A proline sits in a loop of alkyl hydroperoxide reductase from Actinomycetota, with an arginine on one side and a glycine on the other. That loop, neighboring helices and the start of the chain make up the site we are looking at.

Here is the target: MSDDASLPADLPVPEDDGGAAHLPGTTLPSVELRGTGGGTVRLDALGPGRTVLYVYPLTSRPGTELPEGWDAFPGARGCTPEACGFRDHHGELLAAGAARVFGLSSQDTDYQREVVERLHLPFEMLSDPALSLAEAGAEDGDGGLALPTFDIGGMTLYRRLTLIVRDGAVEHVFYPVFPPDEHADEVLAWLRRNPV

And here is the starting design, an 86-residue minibinder: SDEEAEELLKELLELLKEFLKEEGASEKLIEKALNSFKKYIYGMTNEEFLKFVRKLSRFYFGVDKFDDLTEEQKMTVAALIHDYQY

In silico complex, binder last:
């Protein structure tokens, strides 16, 4: 279903702070994360073909208060429409060469499972409550992802970005991501322009 | 119509309020949510709003008209609309 509603036009736009500039070509770490499908996923063993891994800060839940300052923080808002975009374009993404799609955040698996069920997501969410992917690898930076984060309301969350992973390494990075409700289209266009 | 859209918004606001009360939300959170919901819907034309609600009914429940949803399904649609802006 294509959504005729859009995000408010006056949301603050994130600027590129260079936080993802190191990621192209980086080897995925030996990190195992719980997924909403009932098992775990190893990031260094995602399987053949391209993986679309979209990283998001925090998906809201009706009845739960968002962190103070959320609406004013660039790039924080929009996790629900981003997820819906990947849902609505899922078949097209697969046809364009993505072998699989994952969402990823620091929210726990039980929280993410409710989101998957409520929004009818056809893909898994991966849970990183320890912010493992924010850590640098060795002191010289080898083997780490060092994904960018931000602090809000006493918590640390991942900044919105998307990785195309192929052959165990980052093939392409989308960062910053804005607007989030159009991002799945952006990824689809990239896959179509860059066939394997 | 404009009258249809006004009636629908009124119904969705009552459904969202009921949903949030059942979830245990504070009165302050409920007031914020209702105001945010109104602001979000007022950013659409009445035609866009009516189409959006119908599309949600079809997509999530396979039901063509919002009025044909169960009360529980209607509350779910209200909560989904509220949350879509976030």
């Amino acid at each position: 279903m294509s959504d005729d509603a859009s995000l408010p036009a006056d949301l603050p736009v994130p600027e590129d702070d260079g936080g993802a500039a190191h990621l192209p070509g980086t080897t995925l770490p030996s990190v195992e994360l719980r997924g909403t499908g009932g098992g775990t996923v190893r990031l260094d063993a995602l399987g053949p073909g391209r993986t679309v891994l979209y990283v998001y800060p925090l998906t809201s839940r009706p009845g739960t208060e968002l962190p103070e300052g959320w609406d004013a923080f660039p790039g924080a808002r929009g996790c629900t429409p981003e997820a819906c975009g990947f849902r609505d374009h899922h078949g097209e993404l697969l046809a364009a060469g993505a072998a699989r799609v994952f969402g990823l955040s620091s929210q726990d698996t039980d929280y993410q499972r409710e989101v998957v069920e409520r929004l009818h997501l056809p893909f898994e969410m991966l849970s990183d409550p320890a912010l493992s992917l924010a850590e640098a690898g060795a002191e010289d930076g080898d083997g780490g992802l060092a994904l960018p984060t931000f602090d809000i309301g006493g918590m640390t969350l991942y900044r919105r970005l998307t990785l195309i992973v192929r052959d165990g390494a980052v093939e392409h990075v989308f960062y910053p991501v804005f607007p989030p409700d159009e991002h799945a289209d952006e990824v689809l266009a990239w896959l179509r322009r860059n066939p394997v | 119509s404009d009258e249809e859209a006004e009636e629908l918004l009124k119904e969705l606001l009552e459904l969202l309020k009921e949903f949030l009360k059942e979830e245990g939300a504070s009165e302050k959170l409920i007031e914020k949510a209702l105001n945010s919901f109104k602001k979000y819907i007022y950013g659409m034309t009445n035609e866009e709003f009516l189409k959006f609600v119908r599309k949600l009914s079809r997509f999530y429940f396979g039901v063509d008209k919002f009025d044909d949803l169960t009360e529980e399904q209607k509350m779910t649609v209200a909560a989904l609309i509220h949350d879509y802006q976030y």

Every structure and outcome you will see comes from computation, with nothing measured at the bench. The binder has four helices and faces the proline, P62, and the target's arginines R77, R87 and R118. Each trial mutates the working design, the best so far.

## Trial 1: Y60R

Binder Y60, on helix 3, hydrogen-bonds to the target's R87 and lies against L119 and H120. With arginine there, predicted binding is sharply reduced. No reliable complex emerges, plausibly because we have lost an aromatic ring and put a positive charge beside R87.

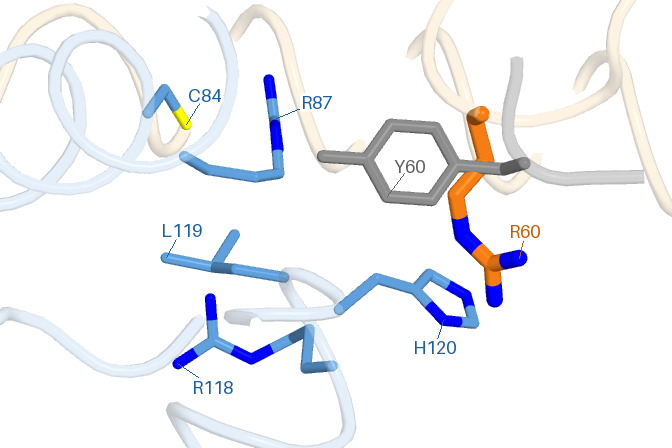
Y60R near target R87, L119 and H120, with the old side chain gray, the new one orange and target residues blue. These views use one predicted model apiece and draw its polar contacts as dashes; some don't hold up in repeat predictions, and the text doesn't count them.

## Trial 2: K32R/K55N/D83S

Binder K32 grazes the target's E65, and K55 forms a salt bridge with D4. D83, on helix 4, pairs with target R118 and hydrogen-bonds to S60 and T80. This variant badly underperforms in silico, and its placement is uncertain. Giving up two salt bridges is a likely cause.

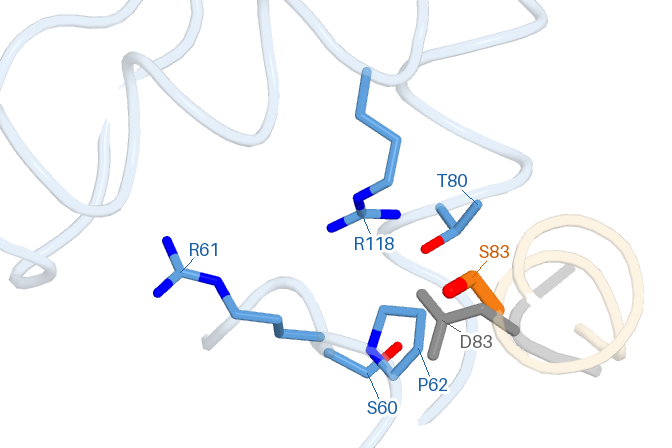
D83S, overlaid on the earlier pose, near target S60, T80 and R118.

## Trial 3: L29A/L80F/Q85H

Binder L29 rests on target E65, binder L80 rests on R118, and Q85 hydrogen-bonds to R77. These mutations are expected to hurt a great deal. Without a trustworthy pose, we cannot separate lost packing, added bulk and altered hydrogen bonding.

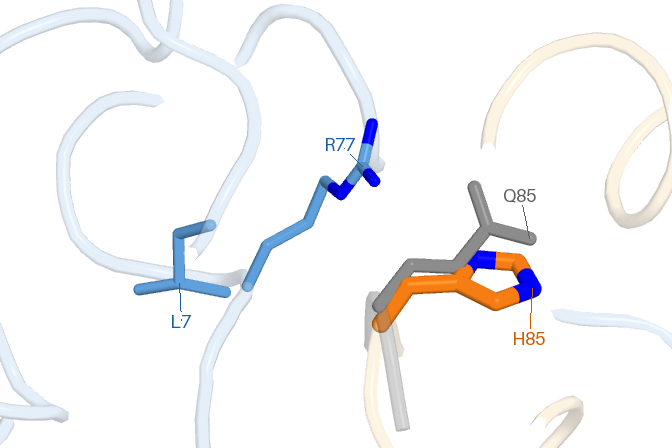
Q85H near target L7 and R77.

## Trial 4: K32Y/F59L/Y86L

Binder K32 lies at the edge of target E65, while F59 covers M1, R87 and H120. The terminal Y86 touches target L66 and R77, and its backbone bonds to G78 and C79. Predicted binding is greatly reduced. The model finds no convincing arrangement, perhaps because two leucines cannot cover what two rings did.

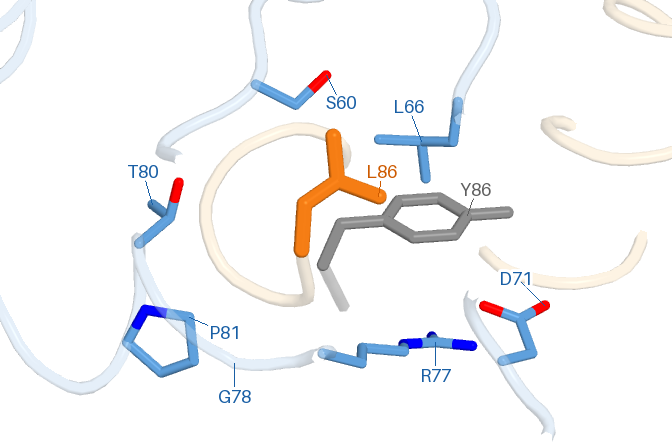
Y86L near target L66, R77 and G78.

## Trial 5: T45S/E48N/D83E

Binder T45 and E48 have no steady contact with the target; D83 holds its S60, T80 and R118. This time predicted binding is improved, and the variant becomes the working design.

E83 keeps the R118 salt bridge and packs against P62, T80 and R118, though the hydrogen bonds D83 made are gone. Binder Y84 leaves target A5 and P81 and gains a hydrogen bond to R87. Glutamate's extra reach may suit this spot, but the other two mutations, still out of contact, could also contribute.

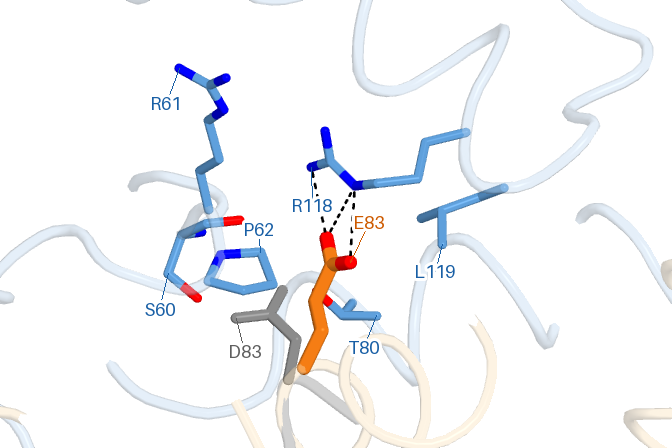
D83E near target P62, T80 and R118.

## Trial 6: R54K/A79E/Y84M

Binder R54 is away from the interface, A79 brushes target P62, and Y84 lies on target C84 while bonding to R87. The variant falls far short of the working design in silico. E79 meets P62 and M84 meets P81 and C84, but methionine cannot replace the hydroxyl's bond. Binder E83 also slips off P62 and T80, and both losses probably matter.

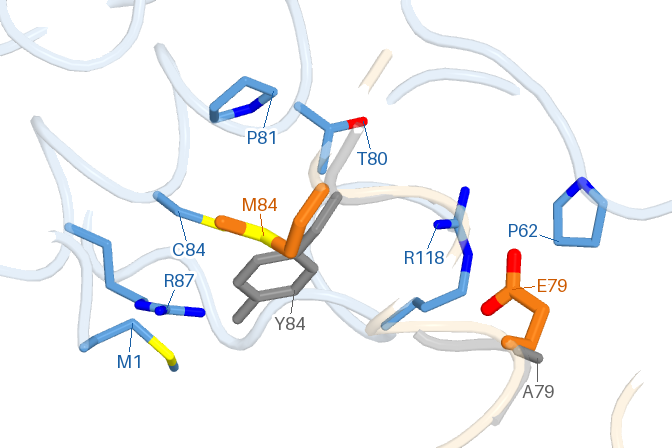
Y84M and A79E near target P62, P81, C84 and R87.

## Trial 7: F52Q/Y60H/Y84L

Binder F52 sits on target A5, and both tyrosines hydrogen-bond to R87. Replacing the three is expected to hurt. Q52 finds the backbone of target D4, H60 bonds to H120, and L84 stays on C84. These contacts apparently do not repay the loss of both tyrosine bonds to R87.

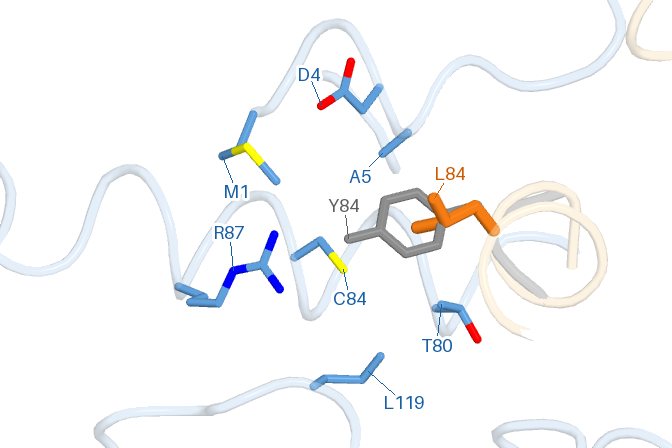
Y84L near target C84 and R87.

## Trial 8: L20V/L80I/E83K

Binder L20 lightly touches target P62 and G63, L80 lightly touches R118 and L119, and E83 pairs with R118. Predicted binding is heavily reduced, with no dependable pose. The charge reversal is the main suspect, since lysine should repel R118, although it is not tested alone.

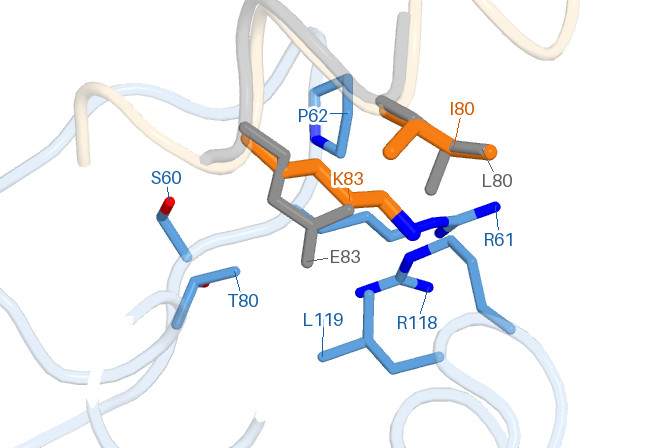
E83K and L80I, overlaid on the earlier pose, near target P62, R118 and L119.

## Trial 9: Q85T

Binder Q85 holds target R77 through both side chain and backbone. Threonine underperforms by a wide margin in silico. Only the backbone bond survives, and neighboring Y86 shifts onto target P62, losing R77 and its bond to C79. Glutamine's long, polar side chain seems to anchor the binder's tail.

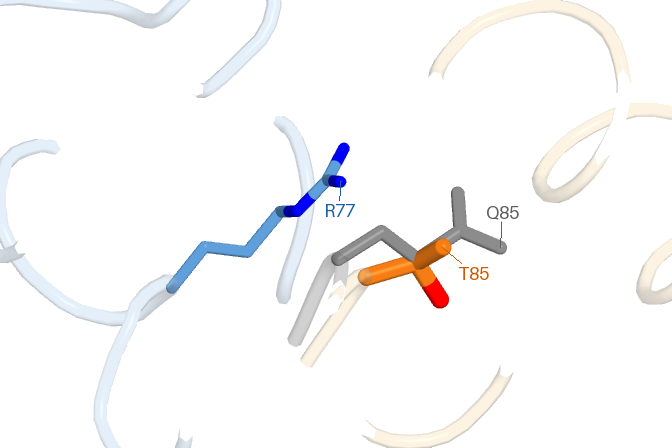
Q85T beside target R77.

## Trial 10: L29K

Binder L29, on helix 2, leans against target E65. Lysine here is expected to hurt considerably. Yet it keeps that packing and adds a salt bridge to E65, so the contacts do not explain the result. An extra charge pair is no guarantee of a better design.

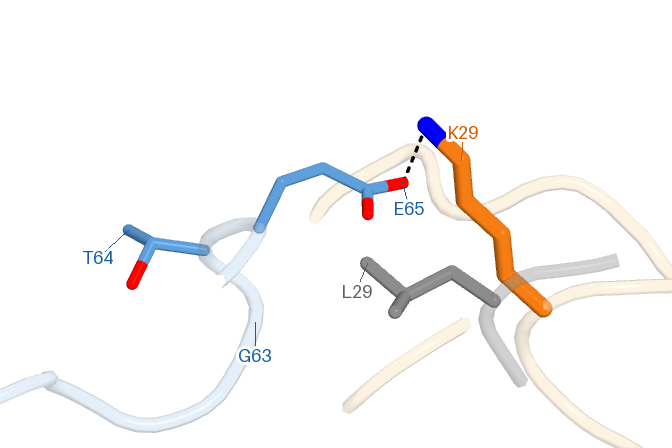
L29K near target G63, T64 and E65.

## Trial 11: L29V/L56R/F59Y

Binder L29 touches target E65, L56 touches M1, and F59 lies across R87 and H120. Predicted binding is reduced. V29 reaches G63 as well as E65, and R56 stays on M1. Y59 leaves H120 and bonds to R87, while binder Y84 loses its own bond there, so the new hydroxyl may simply displace an existing partner.

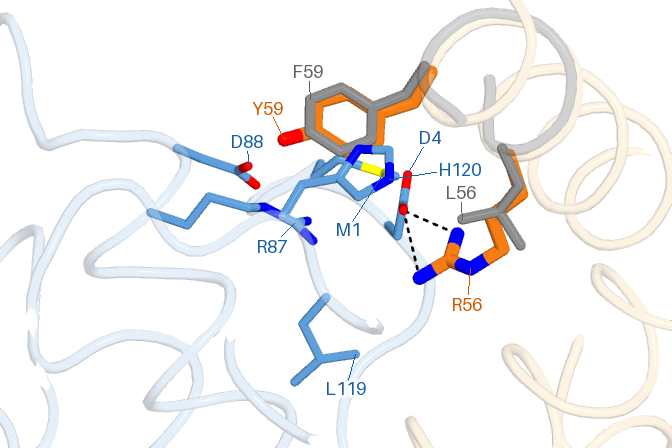
F59Y and L56R near target M1, R87 and H120.

## Trial 12: S36K/H82E/Y86R

Binder S36 and H82 make no lasting target contact, and Y86 rests on the target's L66 and R77. The variant outperforms the working design in silico and takes its place.

K36 forms a salt bridge with target D71, despite the like charge of nearby R77. E82 packs against P62 and bonds to the G63 backbone. R86 keeps the backbone link to G78 and turns toward the proline loop, bonding to target S60 and the backbones of R61 and T64. Binder L20 also settles onto G63, and Y40 and M44 onto A5. The loop's exposed backbone likely suits long polar side chains, though we cannot divide the credit.

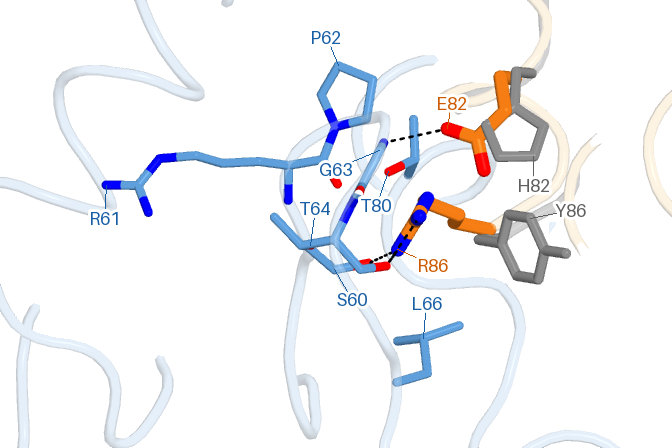
Y86R and H82E near target S60, R61, P62, G63 and T64.

## Trial 13: F19V/L20M/A79E

Binder F19 and A79 both meet target P62, and L20 meets G63. These changes are expected to hurt badly, and no credible pose remains. Proline packs well against aromatic rings, so losing phenylalanine may be costly, as may putting a charge in place of alanine.

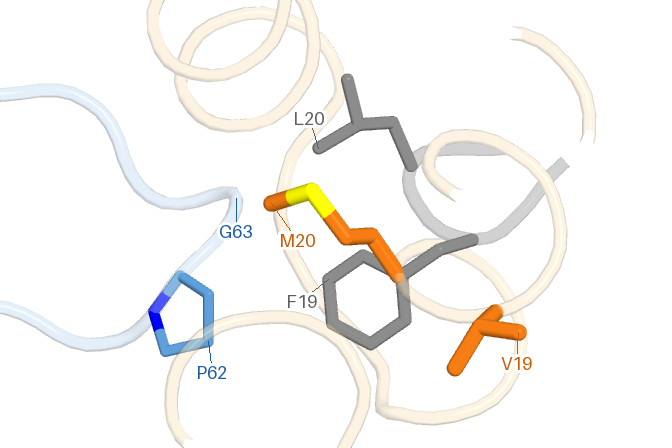
F19V and L20M, overlaid on the earlier pose, near target P62 and G63.

## Trial 14: E23K

Binder E23, on helix 1, has no steady partner on the target. Predicted binding is essentially unchanged, and we keep the glutamate. A few contacts appear elsewhere, near the start of the target chain, but K23 itself stays clear, which probably explains why the reversal is tolerated.

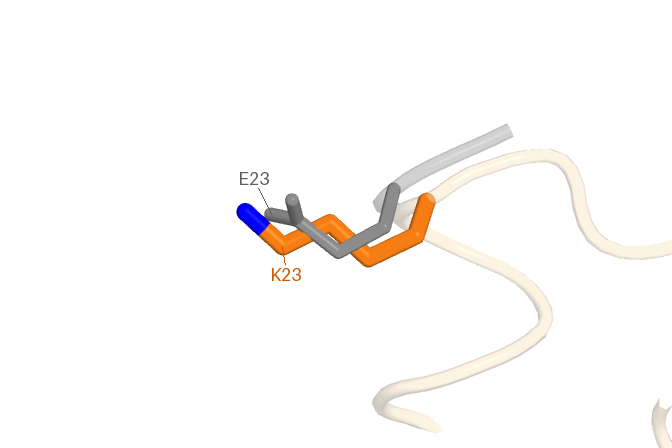
E23K, with no target residue close enough to draw.

## Trial 15: F59Q/E82N/R86Y

Binder F59 covers target R87 and H120, while E82 and R86 grip the proline loop. In silico, the variant underperforms severely. Q59 hydrogen-bonds to target R87 and D88, but N82 loses contact and Y86 returns to L66 without arginine's bonds to the loop. Binder L20 and A79 also let go, suggesting that the whole hold on this loop loosens.

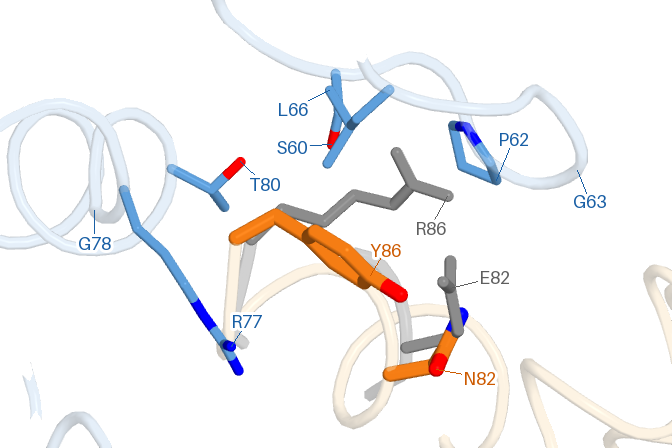
R86Y and E82N near target S60, P62, G63 and L66.

## Trial 16: K36A/A79E/R86Y

Binder K36 pairs with target D71, A79 touches P62, and R86 bonds along the loop. Predicted binding is much reduced, and the complex cannot be placed reliably. Losing the salt bridge and the loop bonds could account for it. A79E also appears only in variants that fare far worse, though never alone.

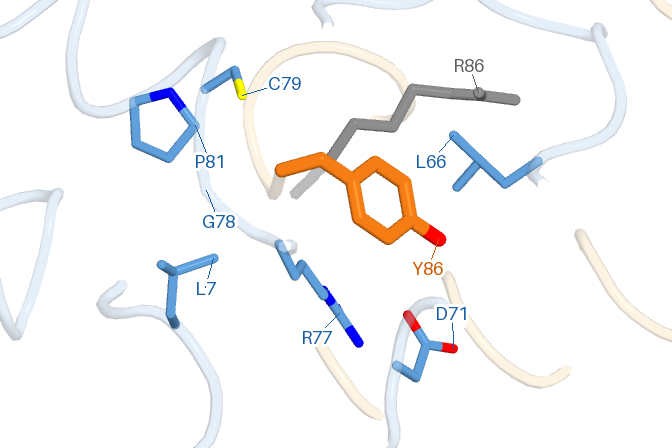
R86Y, overlaid on the earlier pose, near target L66, R77 and G78.

## Trial 17: A33L

Binder A33, on helix 2, makes no regular contact with the target. Leucine is expected to help, and we carry it forward. It reaches target G63, where the absence of a side chain presumably leaves room for a larger hydrophobic group against the backbone.

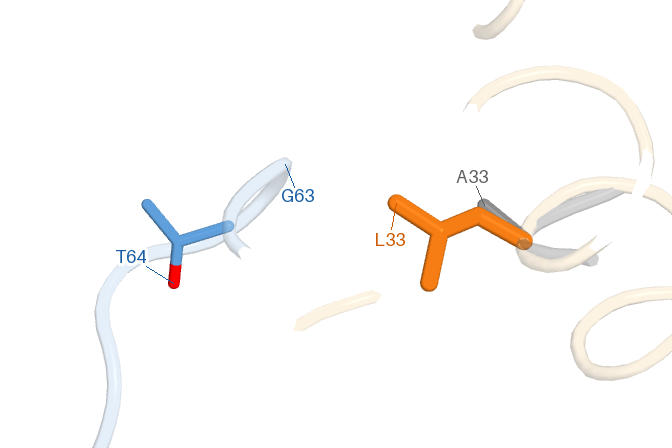
A33L near target G63 and T64.

## What the target wants

The best design overall carries A33L/S36K/T45S/E48N/H82E/D83E/Y86R. It far outperforms the start in silico, with a confidently modelled interface.

Its sequence is: SDEEAEELLKELLELLKEFLKEEGASEKLIEKLLNKFKKYIYGMSNENFLKFVRKLSRFYFGVDKFDDLTEEQKMTVAALIEEYQR

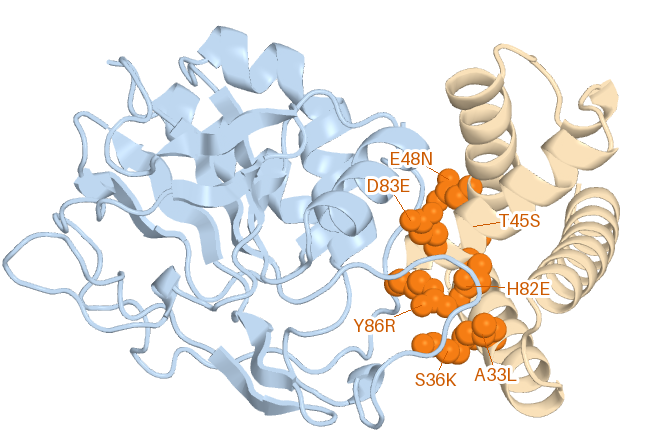
The final complex, with the target pale blue, the binder pale orange and side chains that differ from the start as orange spheres.

The predictions favor hydrophobic cover around target P62 and G63, from binder F19, L20, L33 and a small A79, with E82 and R86 hydrogen-bonding to that loop. They favor an acid at binder 83 facing target R118, glutamine at 85 for R77, and lysines at 36 and 55 opposite D71 and D4. Around target R87 they favor the binder's aromatic F59, Y60 and Y84, with both tyrosine hydroxyls in place.

They argue against arginine at binder 60, lysine at 29 and threonine at 85. More tentatively, since these changes come in groups, they discourage removing the acid at 83, adding one at 79, or trading the interface rings for smaller side chains.